# A helical minibinder on the loops of a PNK FHA domain

The surface this binder covered was almost entirely loops: several prolines near a strand-borne phenylalanine, a leucine beside an asparagine, and a group of arginines and lysines. It belonged to a PNK FHA domain-containing protein from Euteleostomi. All structures here were modeled, and all binding outcomes were predicted rather than measured.

Target: MPGFELEQVDGVGGSGSPIHLPDGETVLGRGPFLGVNDKRVSRNHSILENHNGQLRLKPTHLNPCFIQTNIVASPQPLEKDQWHCLKEGDIFSLMPGKYVYRVRLKEEDQTLR

Starting binder: MPKYTKEELRRLRYRIYYAIMYGGEKAAKKLIKLVRKNGYPEMADFFEKYMKEREKAAEEDEEEDD

A model of the two together, with the target as the first chain:
Amino acid sequence: MPGFELEQVDGVGGSGSPIHLPDGETVLGRGPFLGVNDKRVSRNHSILENHNGQLRLKPTHLNPCFIQTNIVASPQPLEKDQWHCLKEGDIFSLMPGKYVYRVRLKEEDQTLR
Amino acid sequence: MPKYTKEELRRLRYRIYYAIMYGGEKAAKKLIKLVRKNGYPEMADFFEKYMKEREKAAEEDEEEDD
């Protein structure tokens, strides 16, 4: 079963260490999971769901999430309380241009170590 | 014909969010007025409501609730 991780791609904190996404639901926002301490980001900003090799994002806060299919595409806001499927290479953020993450798919043979 | 393409509308939404979230209220109000004038009053109404909701949330945070 494939897994997912997040690669932070903005120039603020998070310096390239991947963030493993567990099976099931993970609340995203201010807090230790993402290492975000910014009060402009809610502790309950959105939910990621990793289920059956599929990843999806649901914004749950007044302030939206933003998504783009690659770094050069125009970001767009997601609708609150709607699930959005994410795939390898998709980029989302918790603020415009800040707290920006790329989805990376981990295949089962990624355990080459 | 619509004044803006889908892509232009997407970029305008992003710019308005950016302005509001980073404290550019004056710039945000100018963009909101522009989109309303150009035939997108529902988008303008949404952002005016959004700005008020953010201000209310910020005022509540200023109350001491450590």

The 66-residue binder laid Tyr14, Tyr17, Tyr18, Met21 and Tyr22 of its first helix across the patch around target Phe66 and Pro96. Its third helix met target Leu62 and Asn63, then ran into an acidic tail. This design was the first reference, meaning the best so far, on which each variant was built.

## Met21→Leu + Arg54→Asn

The predicted affinity with Met21→Leu + Arg54→Asn exceeded that of the reference. Leu21 gave up methionine's contacts with target Asn63, Pro64 and Phe66, kept Pro96, reached Met95 and made a backbone hydrogen bond to Arg40. Asn54 lost arginine's hydrogen bond to target Asn63. The repacking may have outweighed that loss, though neither swap was tested alone. Both were carried forward.

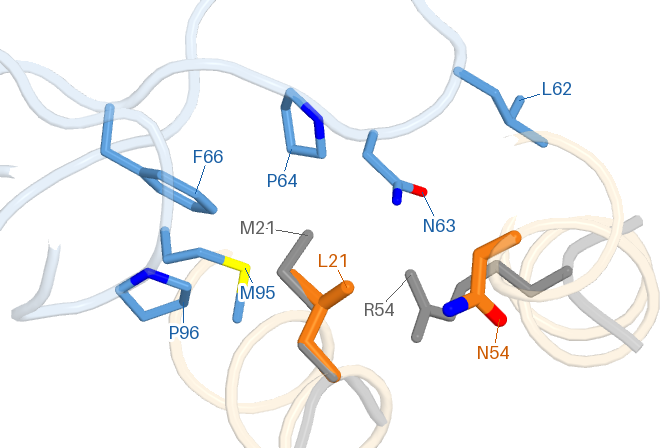
Met21→Leu + Arg54→Asn, with old side chains gray, new ones orange, and target residues including Asn63, Met95 and Pro96 blue. These views use one predicted model apiece and draw its polar contacts as dashes; the text goes by what most predictions agree on, which may be fewer bonds.

## Arg10→Lys + Tyr22→Glu

Carrying Arg10→Lys + Tyr22→Glu, the binder was predicted to attach less firmly. Lys10 let go of target Gln76. Tyr22 had rested against target Arg40, Met95 and Pro96 and hydrogen-bonded to the Pro96 backbone; glutamate offered only a salt bridge to target Lys98, probably a poor exchange.

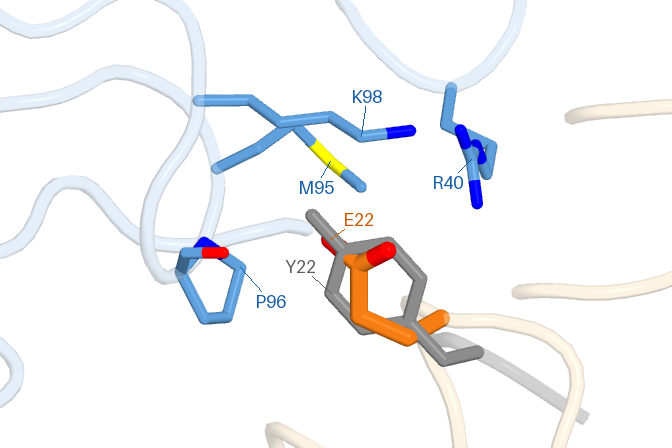
Tyr22→Glu beside target Arg40, Met95, Pro96 and Lys98.

## Tyr22→Leu + Glu64→Gln

Between Tyr22→Leu + Glu64→Gln and the reference, predicted binding favored the reference. Leu22 kept tyrosine's packing partners and added target Lys98, but could not hydrogen-bond to Pro96. Binder residue 64 grazed target Arg43 either way, which suggested that the tyrosine's ring or hydroxyl was missed.

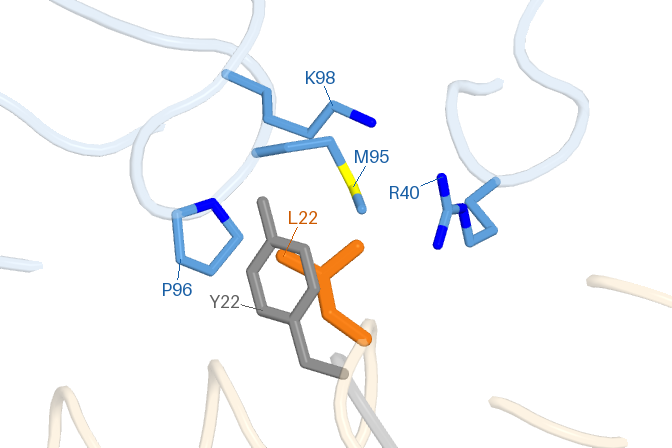
Tyr22→Leu among target Arg40, Met95, Pro96 and Lys98.

## Tyr17→Arg + Tyr22→Asp

The computed affinity with Tyr17→Arg + Tyr22→Asp trailed far behind the reference's. The variant could not be placed reliably, leaving its contacts unknown. Tyr17 had covered target Pro64, Phe66 and Pro77. Proline rings stack well against aromatic faces, which charged replacements presumably could not imitate.

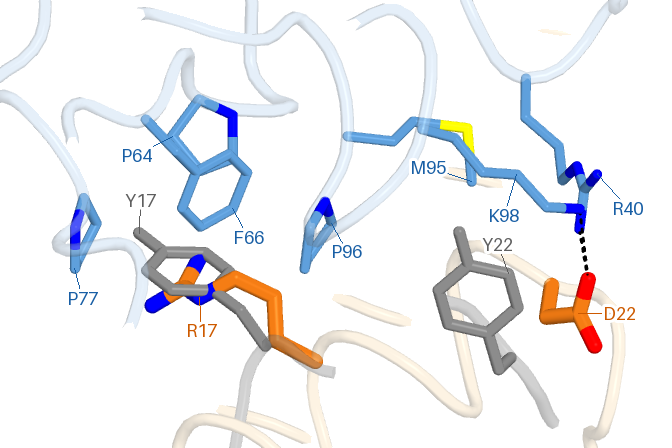
Tyr17→Arg + Tyr22→Asp with target Pro64, Phe66, Pro77 and Pro96.

## Tyr14→Trp + Tyr18→Leu + Leu21→Phe + Tyr22→Arg

With these four swaps, the binder was expected to hold far less firmly. No dependable pose emerged. Every replaced residue had touched target Pro96, so the fit around that proline may have been disrupted, but no single swap could be blamed.

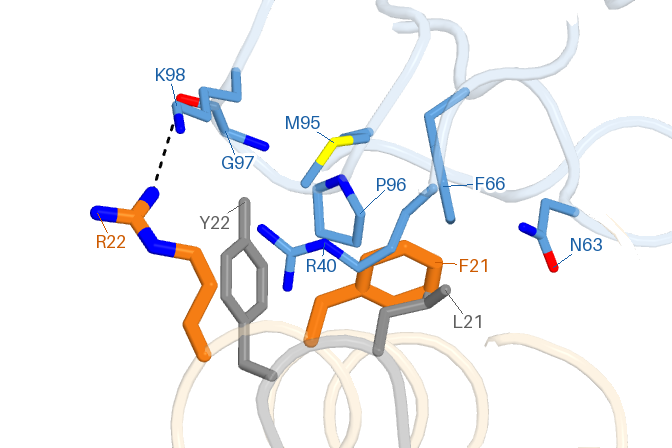
Leu21→Phe + Tyr22→Arg near target Arg40, Phe66, Met95 and Pro96.

## Tyr50→Phe + Asp61→Ser + Asp65→Ala

Against Tyr50→Phe + Asp61→Ser + Asp65→Ala, the reference kept the advantage in predicted binding. Phe50 still lay against target Leu62 but lacked the hydroxyl that had bonded to Asn63. Ser61 and Ala65 gave up salt bridges to target Arg30 and Arg43, respectively, and binder Arg10 lost its hydrogen bond to target Gln76. Any of these polar losses could have contributed.

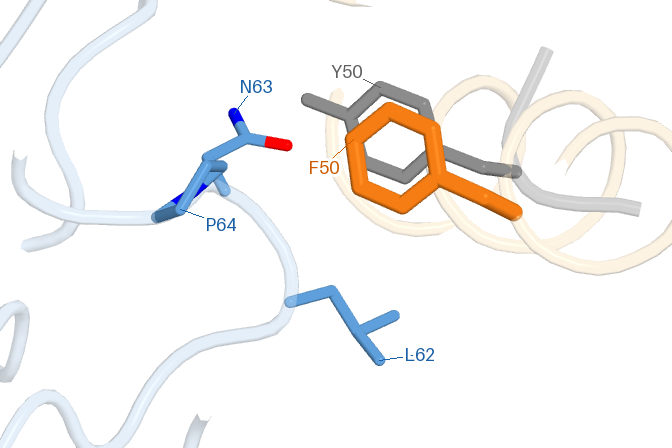
Tyr50→Phe against target Leu62, Asn63 and Pro64.

## Arg10→Gln + Asp61→Gly + Glu64→Ile

The modeled affinity with Arg10→Gln + Asp61→Gly + Glu64→Ile surpassed the reference's. The contacts did not explain why. Gln10 lost the hydrogen bond to target Gln76, Gly61 released target Arg30 and Ser42, and Ile64 only brushed the target's basic residues. The pose shifted, however, and binder Glu63 replaced Glu62 against target Lys39. This variant became the reference.

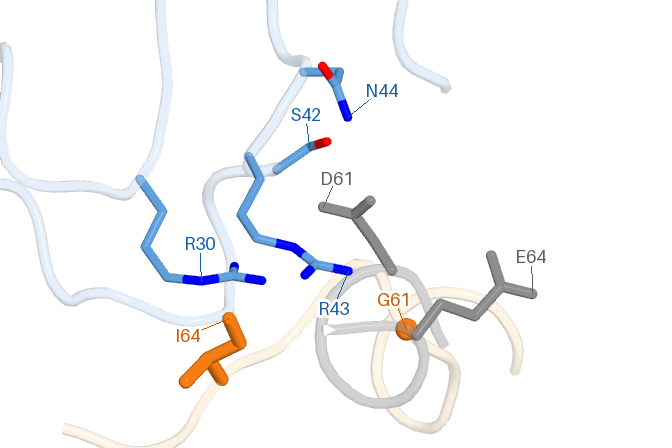
Asp61→Gly + Glu64→Ile near target Arg30, Ser42, Arg43 and Asn44.

## Leu21→Phe + Tyr50→Phe + Ile64→Glu

Carrying Leu21→Phe + Tyr50→Phe + Ile64→Glu, the binder had a weaker predicted grip. Phe21 leaned on target Arg40 without leucine's backbone hydrogen bond, while binder Tyr22 lost that arginine, perhaps through crowding. Phe50 again forfeited the hydrogen bond to target Asn63. In the tail, Glu64 found no stable partner and Glu63 left target Lys39.

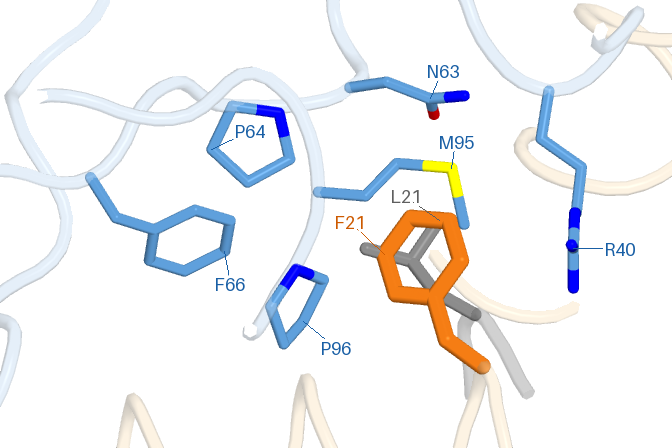
Leu21→Phe amid target Arg40, Asn63, Met95 and Pro96.

## Tyr18→His + Gly24→Ala + Asn54→Asp + Glu62→Gly

Comparing these four swaps with the reference, predicted binding strongly favored the reference. The variant's placement was uncertain. In the reference, binder Tyr18 touched target Pro96 and binder Asn54 now hydrogen-bonded to target Asn63, whereas Gly24 and Glu62 had no lasting partners. Aspartate lacks asparagine's donor group, one possible cause among several.

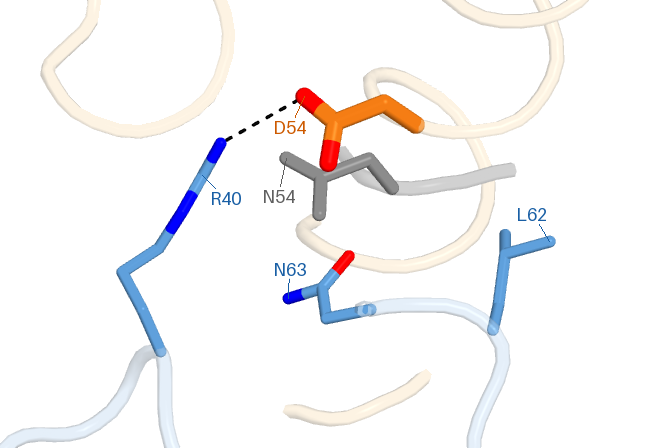
Asn54→Asp with target Arg40, Leu62 and Asn63.

## Tyr50→Phe + Asn54→Lys + Gly61→Asp + Ile64→Glu

The affinity predicted for this combination fell far below the reference's. There was no trustworthy pose to inspect. Binder Tyr50 and Asn54 had both hydrogen-bonded to target Asn63, so replacing them together may have loosened the third helix. Restoring the tail's original acids did not rescue the variant.

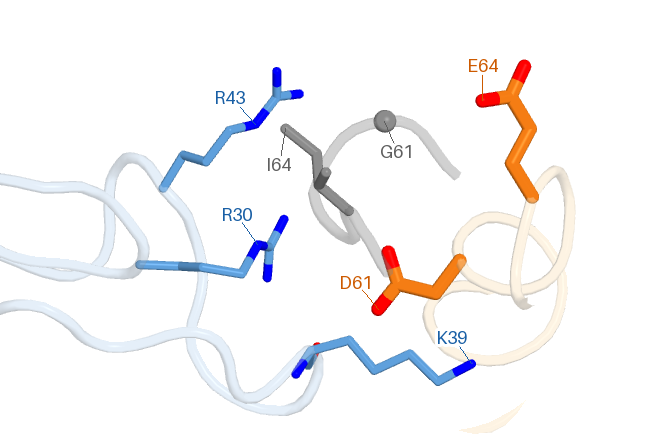
Gly61→Asp + Ile64→Glu, superimposed on the reference pose, near target Arg30, Lys39 and Arg43.

## Tyr22→Glu + Tyr50→Ala + Glu63→Ser

With Tyr22→Glu + Tyr50→Ala + Glu63→Ser, the binder was predicted to attach much more weakly. Its position was unresolved. The swaps removed the rings lying on target Pro96 and Leu62, along with the glutamate touching target Lys39, plausibly weakening both contacting helices and the tail at once.

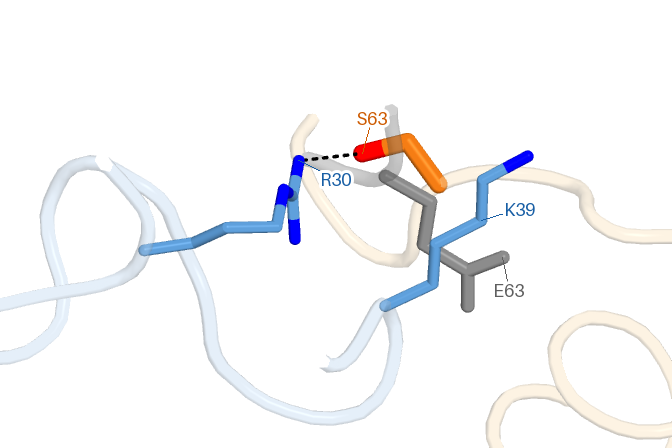
Glu63→Ser beside target Arg30 and Lys39.

## Asn54→Asp + Ile64→Val

Against Asn54→Asp + Ile64→Val, the reference held a large advantage in computed binding. The variant found no reliable pose. Ile64 had only skimmed the target, so suspicion fell on placing a charge where Asn54 had bonded to target Asn63. That fitted the earlier Asp54 result without proving the cause.

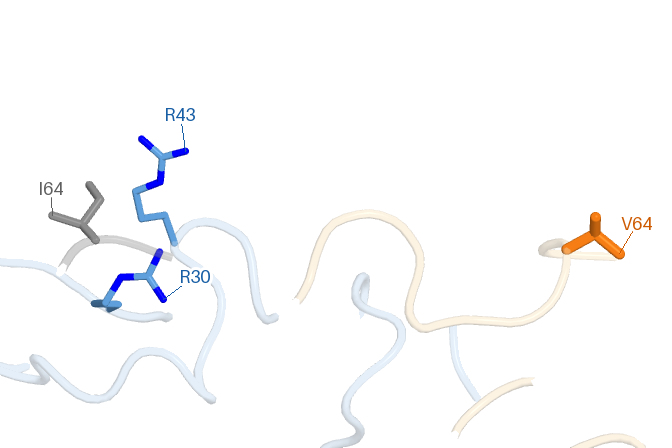
Ile64→Val, overlaid on the reference pose, with target Arg30 and Arg43.

## Tyr14→Arg + Tyr18→Asn + Glu62→Val

The expected affinity with Tyr14→Arg + Tyr18→Asn + Glu62→Val lagged far behind the reference's. The new contacts could not be read with confidence. Tyr14 had spanned target Phe66, Pro75 and Pro96, with Tyr18 also on Pro96, while binder Glu62 had been free. Losing aromatic cover seemed the likeliest explanation.

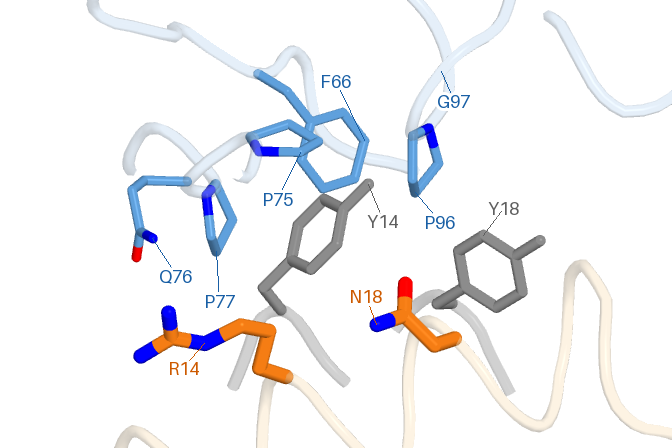
Tyr14→Arg + Tyr18→Asn with target Phe66, Pro75 and Pro96.

## Glu62→Lys + Asp66→Thr

Carrying Glu62→Lys + Asp66→Thr, the binder was predicted to hold about as firmly as before. Neither original acid had a persistent target partner, nor did Lys62, and Thr66 merely grazed target Arg43. That probably explained why even a charge reversal was tolerated. The reference stayed unchanged.

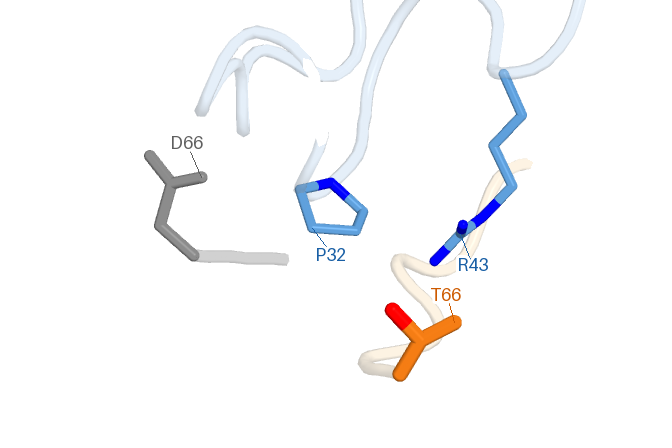
Asp66→Thr near target Pro32 and Arg43, with the old binder laid onto the new pose.

## Tyr18→Lys + Met51→Leu + Glu62→Lys + Glu63→Asp

Between this variant and the reference, the advantage in predicted binding went to the variant. Where Glu63 had touched target Lys39, the shorter Asp63 formed salt bridges with target Arg30 and Arg43. Binder Ile64 gained target Ser42, although binder Glu53 left target Leu62. Lys18 still lay against target Pro96, presumably through its methylenes, and Leu51 and Lys62 stayed off the interface. Better charge pairing was a plausible but unisolated cause. All four swaps were carried forward.

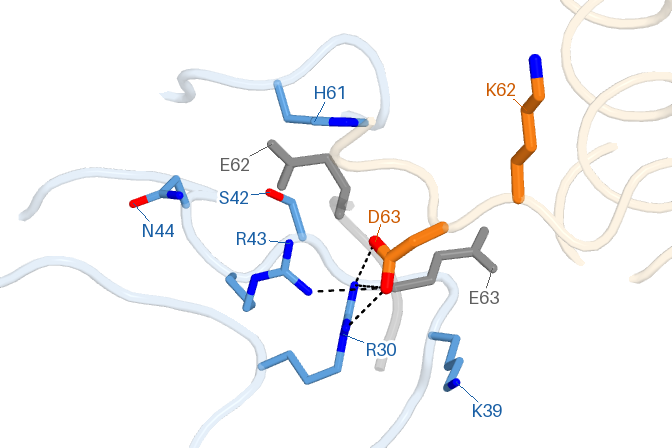
Glu62→Lys + Glu63→Asp near target Arg30, Lys39, Ser42 and Arg43.

## Phe46→Tyr + Tyr50→Ala + Glu53→Lys

The predicted affinity with Phe46→Tyr + Tyr50→Ala + Glu53→Lys fell far short of the new reference's. Tyr46 added a hydrogen bond to the backbone of target Leu62, but Ala50 scarcely reached that leucine and lost the bond to target Asn63. Lys53 only brushed target His61 and Leu62. Contacts elsewhere were reshuffled, and even new hydrogen bonds from binder Asn54 and Gly61 apparently could not replace the tyrosine.

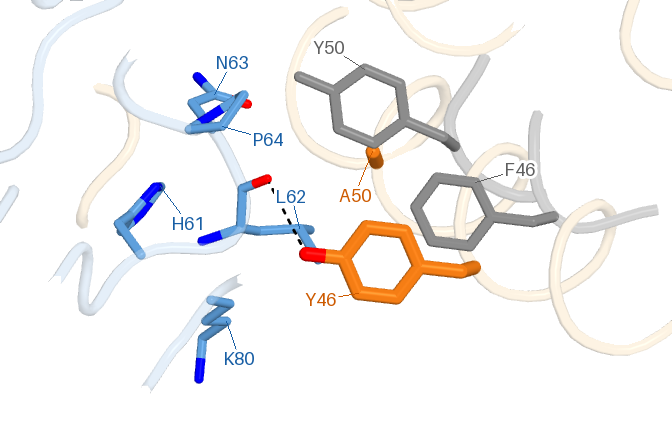
Phe46→Tyr + Tyr50→Ala around target His61, Leu62, Asn63 and Pro64.

## Phe46→Tyr + Tyr50→Ala

With just Phe46→Tyr + Tyr50→Ala, the binder was again expected to attach far less firmly, so the drop did not require Glu53→Lys. Tyr46 made the same backbone bond and Ala50 touched target Leu62, but the bond to target Asn63 was gone, and binder Gln10 again left target Gln76. Losing Tyr50 was the likelier cause, though a cost from Tyr46 could not be excluded.

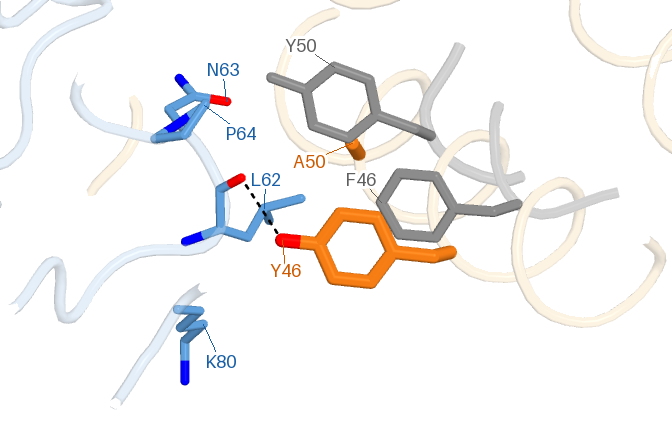
Phe46→Tyr + Tyr50→Ala with target Leu62, Asn63, Pro64 and Lys80.

## The final design and what the target wanted

The best design combined Met21→Leu + Arg54→Asn, then Arg10→Gln + Asp61→Gly + Glu64→Ile, then Tyr18→Lys + Met51→Leu + Glu62→Lys + Glu63→Asp. Its predicted binding was far better than the starting design's, and its interface was modeled with confidence.

Final binder: MPKYTKEELQRLRYRIYKAILYGGEKAAKKLIKLVRKNGYPEMADFFEKYLKENEKAAEEGKDIDD

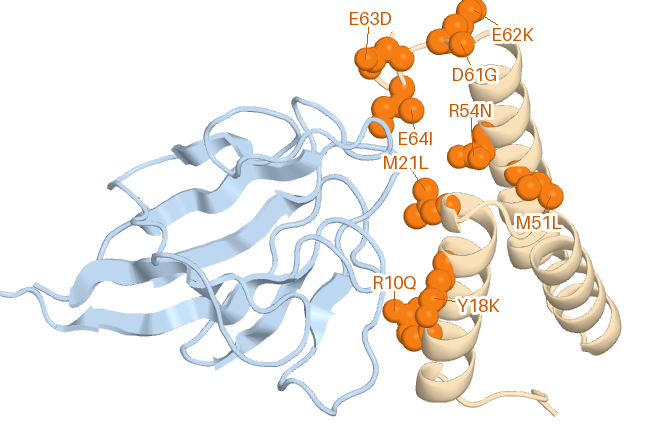
The final complex, with the target pale blue, the binder pale orange and side chains that differ from the start as orange spheres.

The predictions favored aromatic cover for the target's prolines and Phe66, supplied by binder Tyr14, Tyr17 and Tyr22, the last also bonding to the target's Pro96 backbone. Beside them, leucine suited position 21, and position 18 accepted lysine. On the third helix, they favored Phe46 and Tyr50 against target Leu62, with the tyrosine's hydroxyl reaching target Asn63.

In the tail, placement seemed to matter more than total negative charge. Binder Asp63 and Asp65 paired with target Arg30 and Arg43, and Ile64 settled between the aspartates against target Arg40, Val41, Ser42 and His61, while binder positions 61 and 62 needed no acid.

Every variant that replaced binder Tyr14, Tyr17, Tyr22 or Tyr50, or put a charge in place of Asn54, was predicted to bind worse. Those swaps always came with others, so their individual costs remained inferences, but the predictions favored avoiding them.